# Reading a nanobody interface on brain fatty acid-binding protein

Our target was brain fatty acid-binding protein: MVEAFCATWKLTESQNFDEYMKALGVGFATRQVGNVTKPTVIISQEGDRVVIRTQSTFKNTEISFHLGEEFDETTADDRNCKSVVSLDGDKLVHVQKWDGKETNFVREIKDGKMIMTLTFGDVVAVRHYEKA

Our starting binder was this nanobody: QVQLVESGGGLVQAGGSLRLSCAASGFLFSNSAMGWYRQAPGKQRELVAAIFSDGSTYYADFVEGRFTISRGNAKNTVYLQMNSLSVEDTAVYYCATPLFGKTKPFFDYWGQGTQVTVSS

Predicted complex (target, then binder):
Amino acid sequence: MVEAFCATWKLTESQNFDEYMKALGVGFATRQVGNVTKPTVIISQEGDRVVIRTQSTFKNTEISFHLGEEFDETTADDRNCKSVVSLDGDKLVHVQKWDGKETNFVREIKDGKMIMTLTFGDVVAVRHYEKA
Amino acid sequence: QVQLVESGGGLVQAGGSLRLSCAASGFLFSNSAMGWYRQAPGKQRELVAAIFSDGSTYYADFVEGRFTISRGNAKNTVYLQMNSLSVEDTAVYYCATPLFGKTKPFFDYWGQGTQVTVSS
């Protein structure tokens, strides 16, 4: 149920995110700032659309979509992607495709916390969020 | 074009102070995050401090309250006040802006660096 994800979430833990960003080609100075930035992620429903806002002192992004329907996404690291967000059981799966490449984010709720797993090739990062 | 020019480095005794400056041009300074980084011989470059467009700041743990980052938007300049310096602070100090590429691929812009040498 997407409603379980609808909340204001604050990053509390991050594992291997530097290697994930490095694999995406993000520059060193940007990665160092990214490693210390603790974004707030706001997930909500607006009618039949899902909206995900990511807010930080560094960069703000917003995407709005219907589940299972492809949309255009410009990412925080400035990739122009064709993206799909869908439910797979209790998991919210976000796939980004650009330039023949693919990365995905799997969000799941465990014990009232949101766990986001980011995968690009063999590189896996895990970021933990708690309700604000 | 983006230019970053560091100044203010030099030789200083342990316990002393230095103030580094980074003059910036070629981008919208007031909307950009700015950072100070350092690289000691044989070590990886590391973030020292960052200042964001809203004025908020970040300091690495090793700073331990000794350094202050600030910005003068009217002068397009970012500063690093370094107090209570120790030999372990000896490094080349760089400023950088982590620009997300609105017109170019993602890459950082760096200055040439300014040497800070702390003698015991």
């Amino acid at each position: 149920m997407v409603e379980a994800f609808c909340a204001t979430w604050k990053l509390t833990e991050s594992q291997n995110f530097d290697e994930y960003m490095k694999a995406l080609g993000v520059g060193f100075a940007t990665r160092q700032v990214g490693n210390v930035t603790k974004p707030t992620v706001i997930i909500s429903q607006e009618g039949d659309r899902v909206v995900i806002r990511t807010q930080s002192t560094f960069k703000n992004t917003e995407i709005s979509f219907h589940l299972g329907e492809e949309f255009d996404e410009t990412t925080a690291d400035d990739r122009n992607c064709k993206s799909v967000v869908s439910l797979d059981g209790d998991k919210l799966v976000h796939v980004q495709k650009w330039d023949g490449k693919e990365t995905n984010f799997v969000r799941e709720i465990k014990d009232g916390k949101m766990i986001m797993t980011l995968t690009f090739g063999d590189v896996v990062a895990v970021r933990h969020y708690e309700k604000a | 074009q983006v230019q970053l020019v560091e100044s203010g480095g030099g030789l200083v005794q342990a316990g002393g102070s230095l103030r580094l400056s980074c003059a910036a041009s070629g981008f919208l300074f007031s909307n950009s995050a700015m950072g100070w980084y350092r690289q000691a011989p044989g070590k990886q470059r590391e973030l020292v401090a960052a200042i964001f467009s809203d004025g908020s700041t970040y300091y690495a743990d090793f700073v331990e309250g000794r350094f202050t980052i600030s910005r003068g938007n009217a002068k397009n300049t970012v500063y690093l006040q370094m107090n209570s310096l120790s030999v372990e602070d000896t490094a080349v100090y760089y400023c950088a802006t982590p620009l997300f590429g609105k017109t170019k691929p993602f890459f950082d812009y760096w200055g040439q660096g300014t040497q800070v040498t702390v003698s015991s």

Residues are numbered sequentially along each chain, without an antibody scheme. Every structure and outcome here was computed, and none was measured.

Let's get our bearings. The site had a helical stretch, with target F28, A29, T30, Q32, V33 and V36, and a neighbouring loop carrying T57, F58 and K59. A more polar segment, target A76 to N80, included the acidic pair D77 and D78.

In the starting nanobody, framework residues Y37, R45, L47, Y58 and W110 lay against the helix, as did P98 and D108 of CDR3. Binder A33, F52 and P98 met target F58, while binder F100 and F106 rested on target D77. We'll compare each variant with the baseline, meaning the best design up to that point.

## 1. A33I and P105G

This variant carried two substitutions. Binder A33, in CDR1, had rested on target F58, and P105, in CDR3, had no lasting contact. With A33I and P105G, binding to the target rose, per the model, and both were carried forward.

The isoleucine reached target V33 as well as F58, although binder P98 lost its own contact with F58. The glycine brushed target G25, V26, G27 and D77. Fuller hydrophobic packing or a freer loop could have helped, but we can't divide the credit.

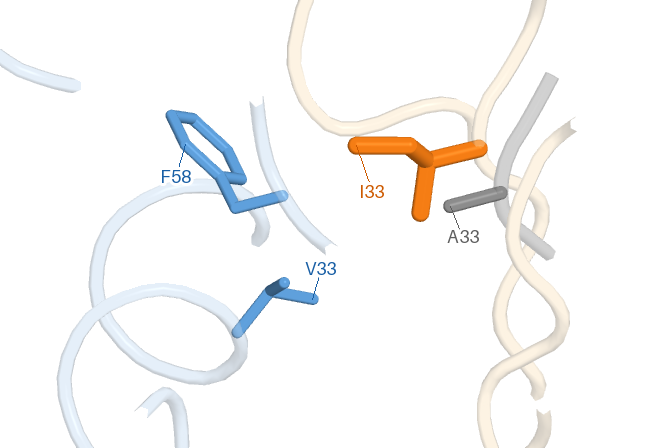
A33I is shown with the old side chain in gray, the new one in orange, and target V33 and F58 in blue. Only one of the repeated predictions is pictured each time, with dashes for its possible hydrogen bonds; some don't hold up in repeat predictions, and the text doesn't count them.

## 2. F106A

In that baseline, binder F106 of CDR3 only grazed target G25, V26 and G27. Once F106A went in, the baseline was outperformed as a predicted binder, so the alanine stayed.

It made no steady contact with the target. Presumably the ring had offered little while getting in the way of the loop.

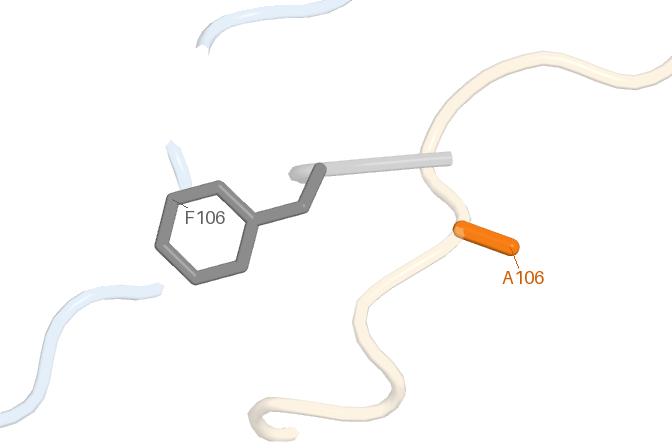
F106A is shown with the old binder laid onto the new pose and no target residue near enough to draw.

## 3. T103G

Binder T103, also in CDR3, had been in faint contact with target D78. For T103G, predicted binding was higher, and this variant became the baseline.

The backbone of G103 now hydrogen-bonded to target D78, and binder G105 gained a backbone-to-backbone bond with the same residue. Notice that removing a side chain added contacts. Glycine allows backbone angles that threonine resists, which probably let the loop settle around the aspartate.

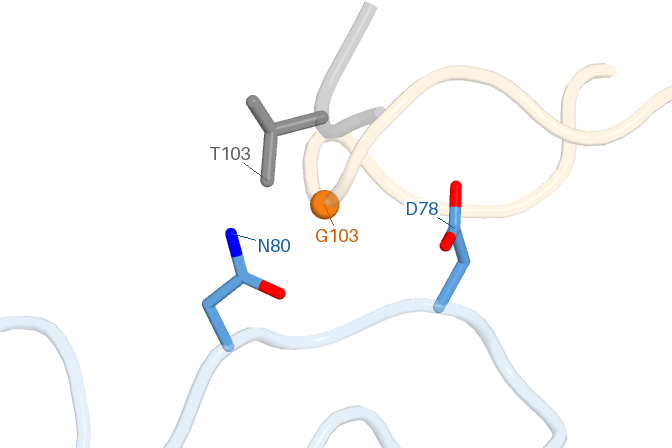
T103G is shown with target D78 and N80.

## 4. K104S

Next door, binder K104 had shared a backbone-to-backbone hydrogen bond with target D78. Put simply, K104S left the modelled binder sticking about as before, and the baseline kept its lysine.

Serine made the same bond. Because that contact ran through the main chain, the choice between these side chains apparently mattered little.

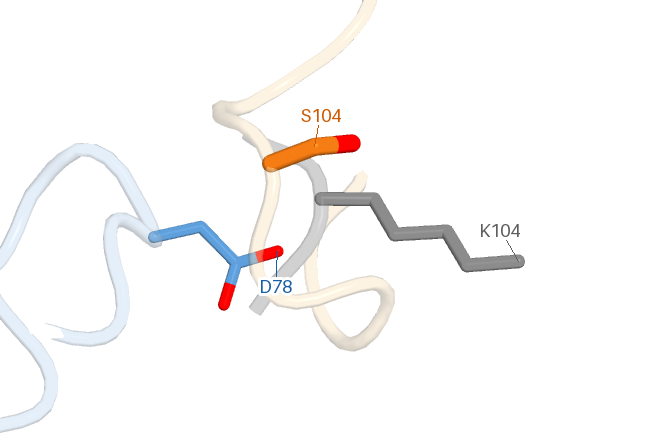
K104S is shown beside target D78.

## 5. D54Q

Now over to CDR2, where binder D54 just reached target T57. With D54Q, computed binding held steady, so the baseline was unchanged.

The glutamine did form a hydrogen bond to the backbone of target T57. Why no gain? Perhaps a bond at the edge of the site merely replaced one with water.

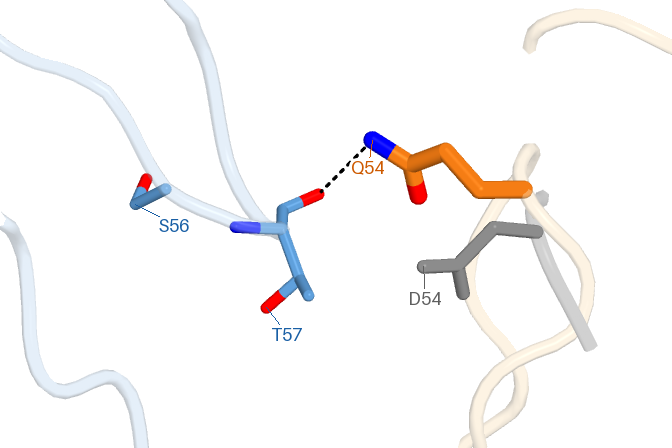
D54Q is shown with target S56 and T57.

## 6. G103R

Back in CDR3, binder G103 had been bonding to target D78 through its backbone. Set against G103R, the baseline remained the better predicted binder, and glycine stayed.

The arginine lost that bond and found no lasting contact, despite the acidic residues in this part of the target. With both threonine and arginine ranking below glycine, the position seemed to need backbone freedom more than a complementary charge.

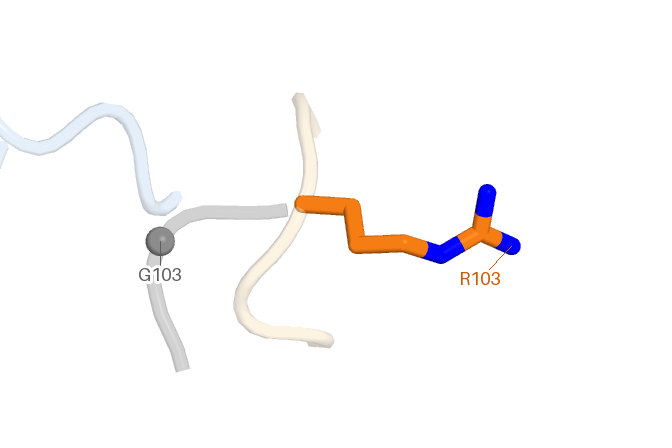
G103R is shown with the old binder overlaid on the new pose and no target residue within drawing distance.

## 7. P98I

Binder P98, near the start of CDR3, by now lay against target T30 alone. For P98I, predicted binding was higher, and the substitution joined the baseline.

The isoleucine touched target A29, T30, V33 and F58, although binder Y37 lost its packing on target F28. A branched hydrophobic side chain probably filled the space between the helix and F58 better than the compact proline ring.

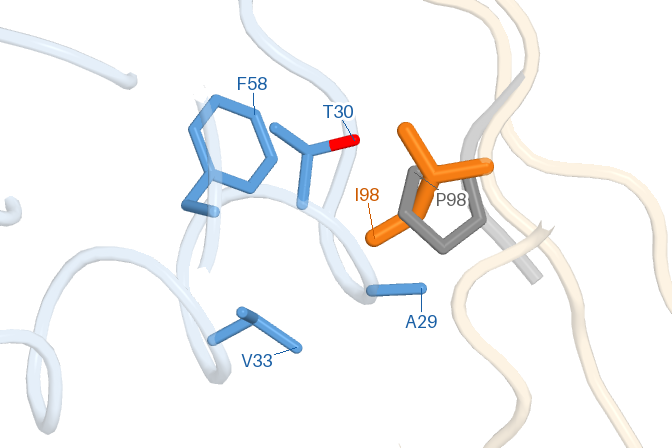
P98I is shown among target A29, T30, V33 and F58.

## 8. I98N

This variant replaced that isoleucine, nestled against target A29, T30, V33 and F58, with asparagine. In short, I98N made the binder stick far less tightly in the prediction, and it was dropped.

Only the contact with target T30 survived. The two side chains are roughly similar in size, so the likely trouble was a polar amide facing a largely nonpolar surface.

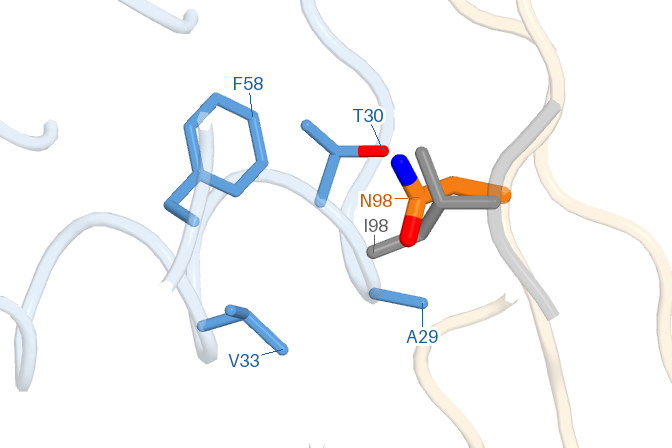
I98N is shown with target A29, T30, V33 and F58.

## 9. D54S

We return to binder D54 and its light touch on target T57. With D54S, binding held steady according to the model, and the aspartate remained.

Serine had no persistent contact, while binder F52 picked up packing on target F58. Aspartate, glutamine and serine had all ranked about alike, which suggested that little depended on this position.

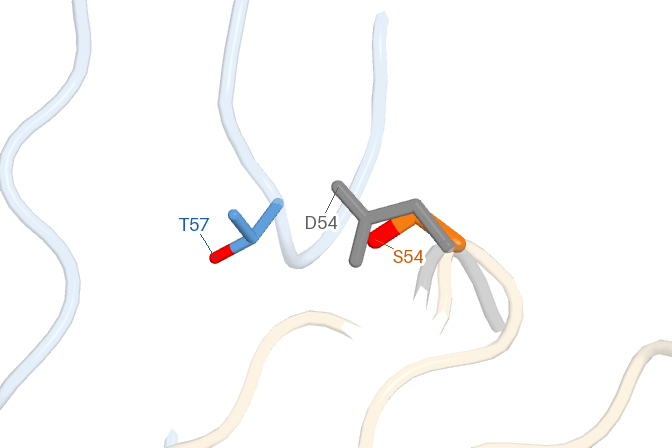
D54S is shown near target T57.

## 10. N31S and K102S

Here binder N31, in CDR1, had no regular contact with the target, while K102, in CDR3, bonded to target D78 through its backbone. When N31S and K102S went in together, the variant outperformed the baseline in predicted binding, and both were kept.

S31 still made no steady contact, S102 retained the backbone bond, and binder I98 lost its packing on target A29. These contacts don't explain the gain, and neither substitution was tested alone.

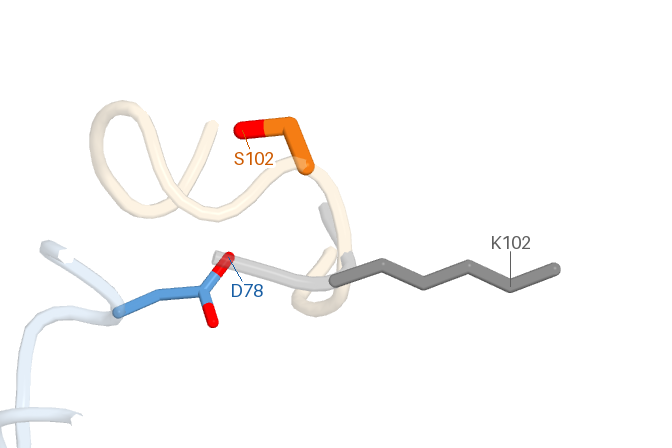
K102S is shown beside target D78.

## 11. I98A

In the new baseline, binder I98 sat against target T30, V33 and F58. For I98A, predicted binding was much lower, so isoleucine stayed.

The alanine lost those contacts and touched target V36 instead. Taken with proline and asparagine, this suggested that the position needed both nonpolar character and enough reach to span the gap.

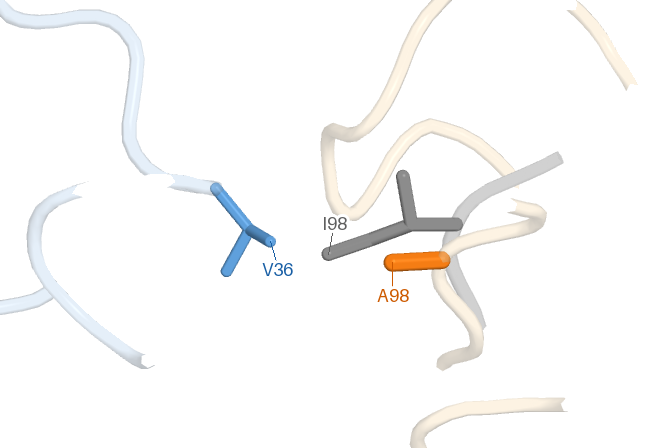
I98A is shown with target V36, the old binder laid onto the new pose.

## 12. D108T

Binder D108, late in CDR3, had packed against target G27 and A29. It also hydrogen-bonded to the backbone of target F28, A29 and T30, and to the T30 side chain. Put simply, D108T made the modelled binder hold on less tightly, and it was set aside.

Threonine kept only the packing on target A29. Binder I33 lost target V33 and binder I98 lost target F58, and a new salt bridge from binder K104 to target D99 evidently did not compensate. Backbone NH groups lie exposed at the start of a helix, and the aspartate probably capped them in a way threonine could not.

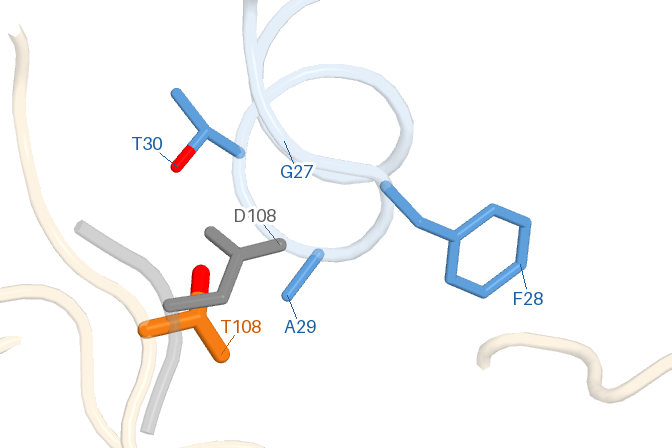
D108T is shown with target G27, F28, A29 and T30.

## 13. F52L and G105F

Binder F52, in CDR2, had covered target V33, T57 and F58, and binder G105 had bonded backbone to backbone with target D78. With F52L and G105F, binding dropped sharply, per the model, and neither was kept.

The leucine held only target T57. The new phenylalanine leaned on target L24, D77 and R79, but the bond to D78 was gone. Binder I33 lost target V33, and binder I98 traded target F58 for A29. Reduced aromatic packing, a distorted CDR3 or both could have been responsible.

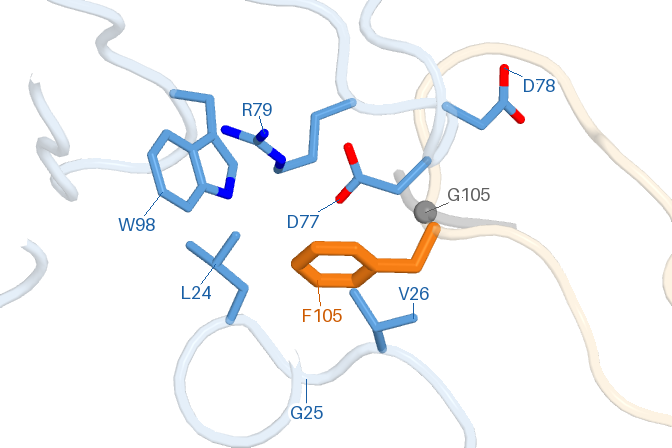
G105F is shown with nearby target residues, including L24, D77, D78 and R79.

## 14. I33T

Binder I33 had been touching target V33 and F58. When I33T went in, the baseline was roughly matched as a predicted binder and stayed in place.

Threonine kept target F58 but not V33, and binder I98 regained target A29. The extra contact made by isoleucine therefore looked dispensable, at least in this setting.

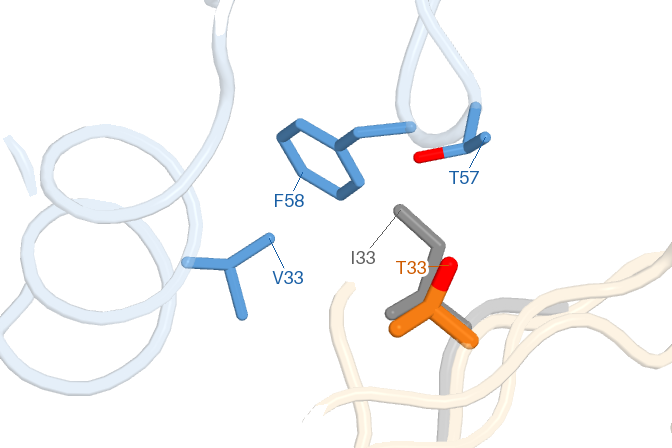
I33T is shown with target V33, T57 and F58.

## 15. A106F

By this stage, binder A106 shared a backbone-to-backbone hydrogen bond with target D77. For A106F, which restored the starting residue, predicted binding was far lower, and alanine stayed.

The ring packed widely, on target T30, F58, A76, D77 and D78, but the backbone bond disappeared. Binder I33 lost target V33, binder I98 lost target F58, and binder G103 switched its backbone partner from target N80 to D78. The ring seemed to gain its contacts by displacing better ones, in keeping with the earlier preference for alanine here.

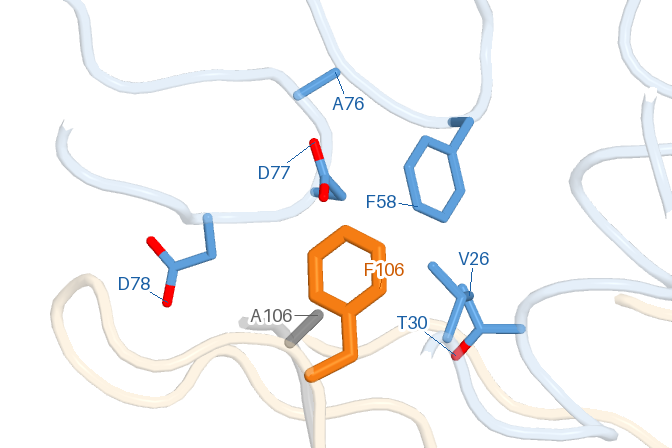
A106F is shown with target V26, T30, F58, A76, D77 and D78.

## The overall best design and what the predictions favor

The best design was variant 10, carrying N31S, A33I, P98I, K102S, T103G, P105G and F106A: QVQLVESGGGLVQAGGSLRLSCAASGFLFSSSIMGWYRQAPGKQRELVAAIFSDGSTYYADFVEGRFTISRGNAKNTVYLQMNSLSVEDTAVYYCATILFGSGKGAFDYWGQGTQVTVSS

It ranked far above the start in predicted binding, and its interface was modelled with confidence.

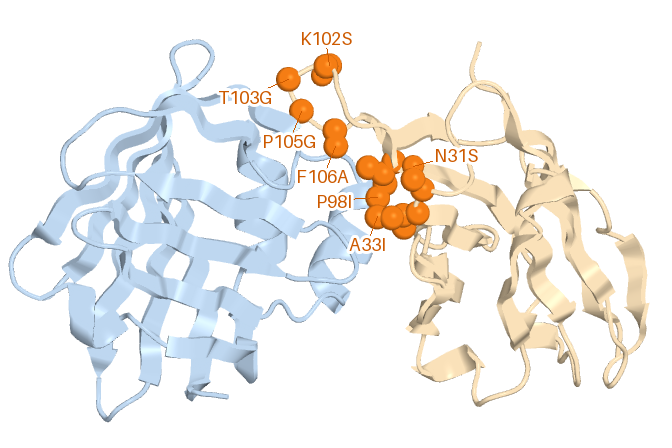
The whole final complex is shown with the target in pale blue, the binder in pale orange, and side chains that differ from the start as orange spheres.

So what does this target want? Around target V33 and F58, the predictions favor a substantial hydrophobic side chain at binder position 98, with isoleucine the best of those tried. Isoleucine or threonine served at binder position 33. Binder F52 covered the same patch, though it was never changed alone. At the start of the target helix, the predictions favor aspartate at binder position 108. Framework residues Y37, R45, L47, Y58 and W110 also lined the helix, but went untested.

Around target D77, D78 and N80, they favor a CDR3 that bonds through its backbone from position 101 to 106, with glycine at 103, alanine at 106 and, less certainly, glycine at 105. Binder positions 54 and 104 tolerated the substitutions tried. The predictions argue against a tiny or polar residue at 98, the loss of the carboxylate at 108, and bulk at 103 or 106, even when the larger side chain touches more of the target.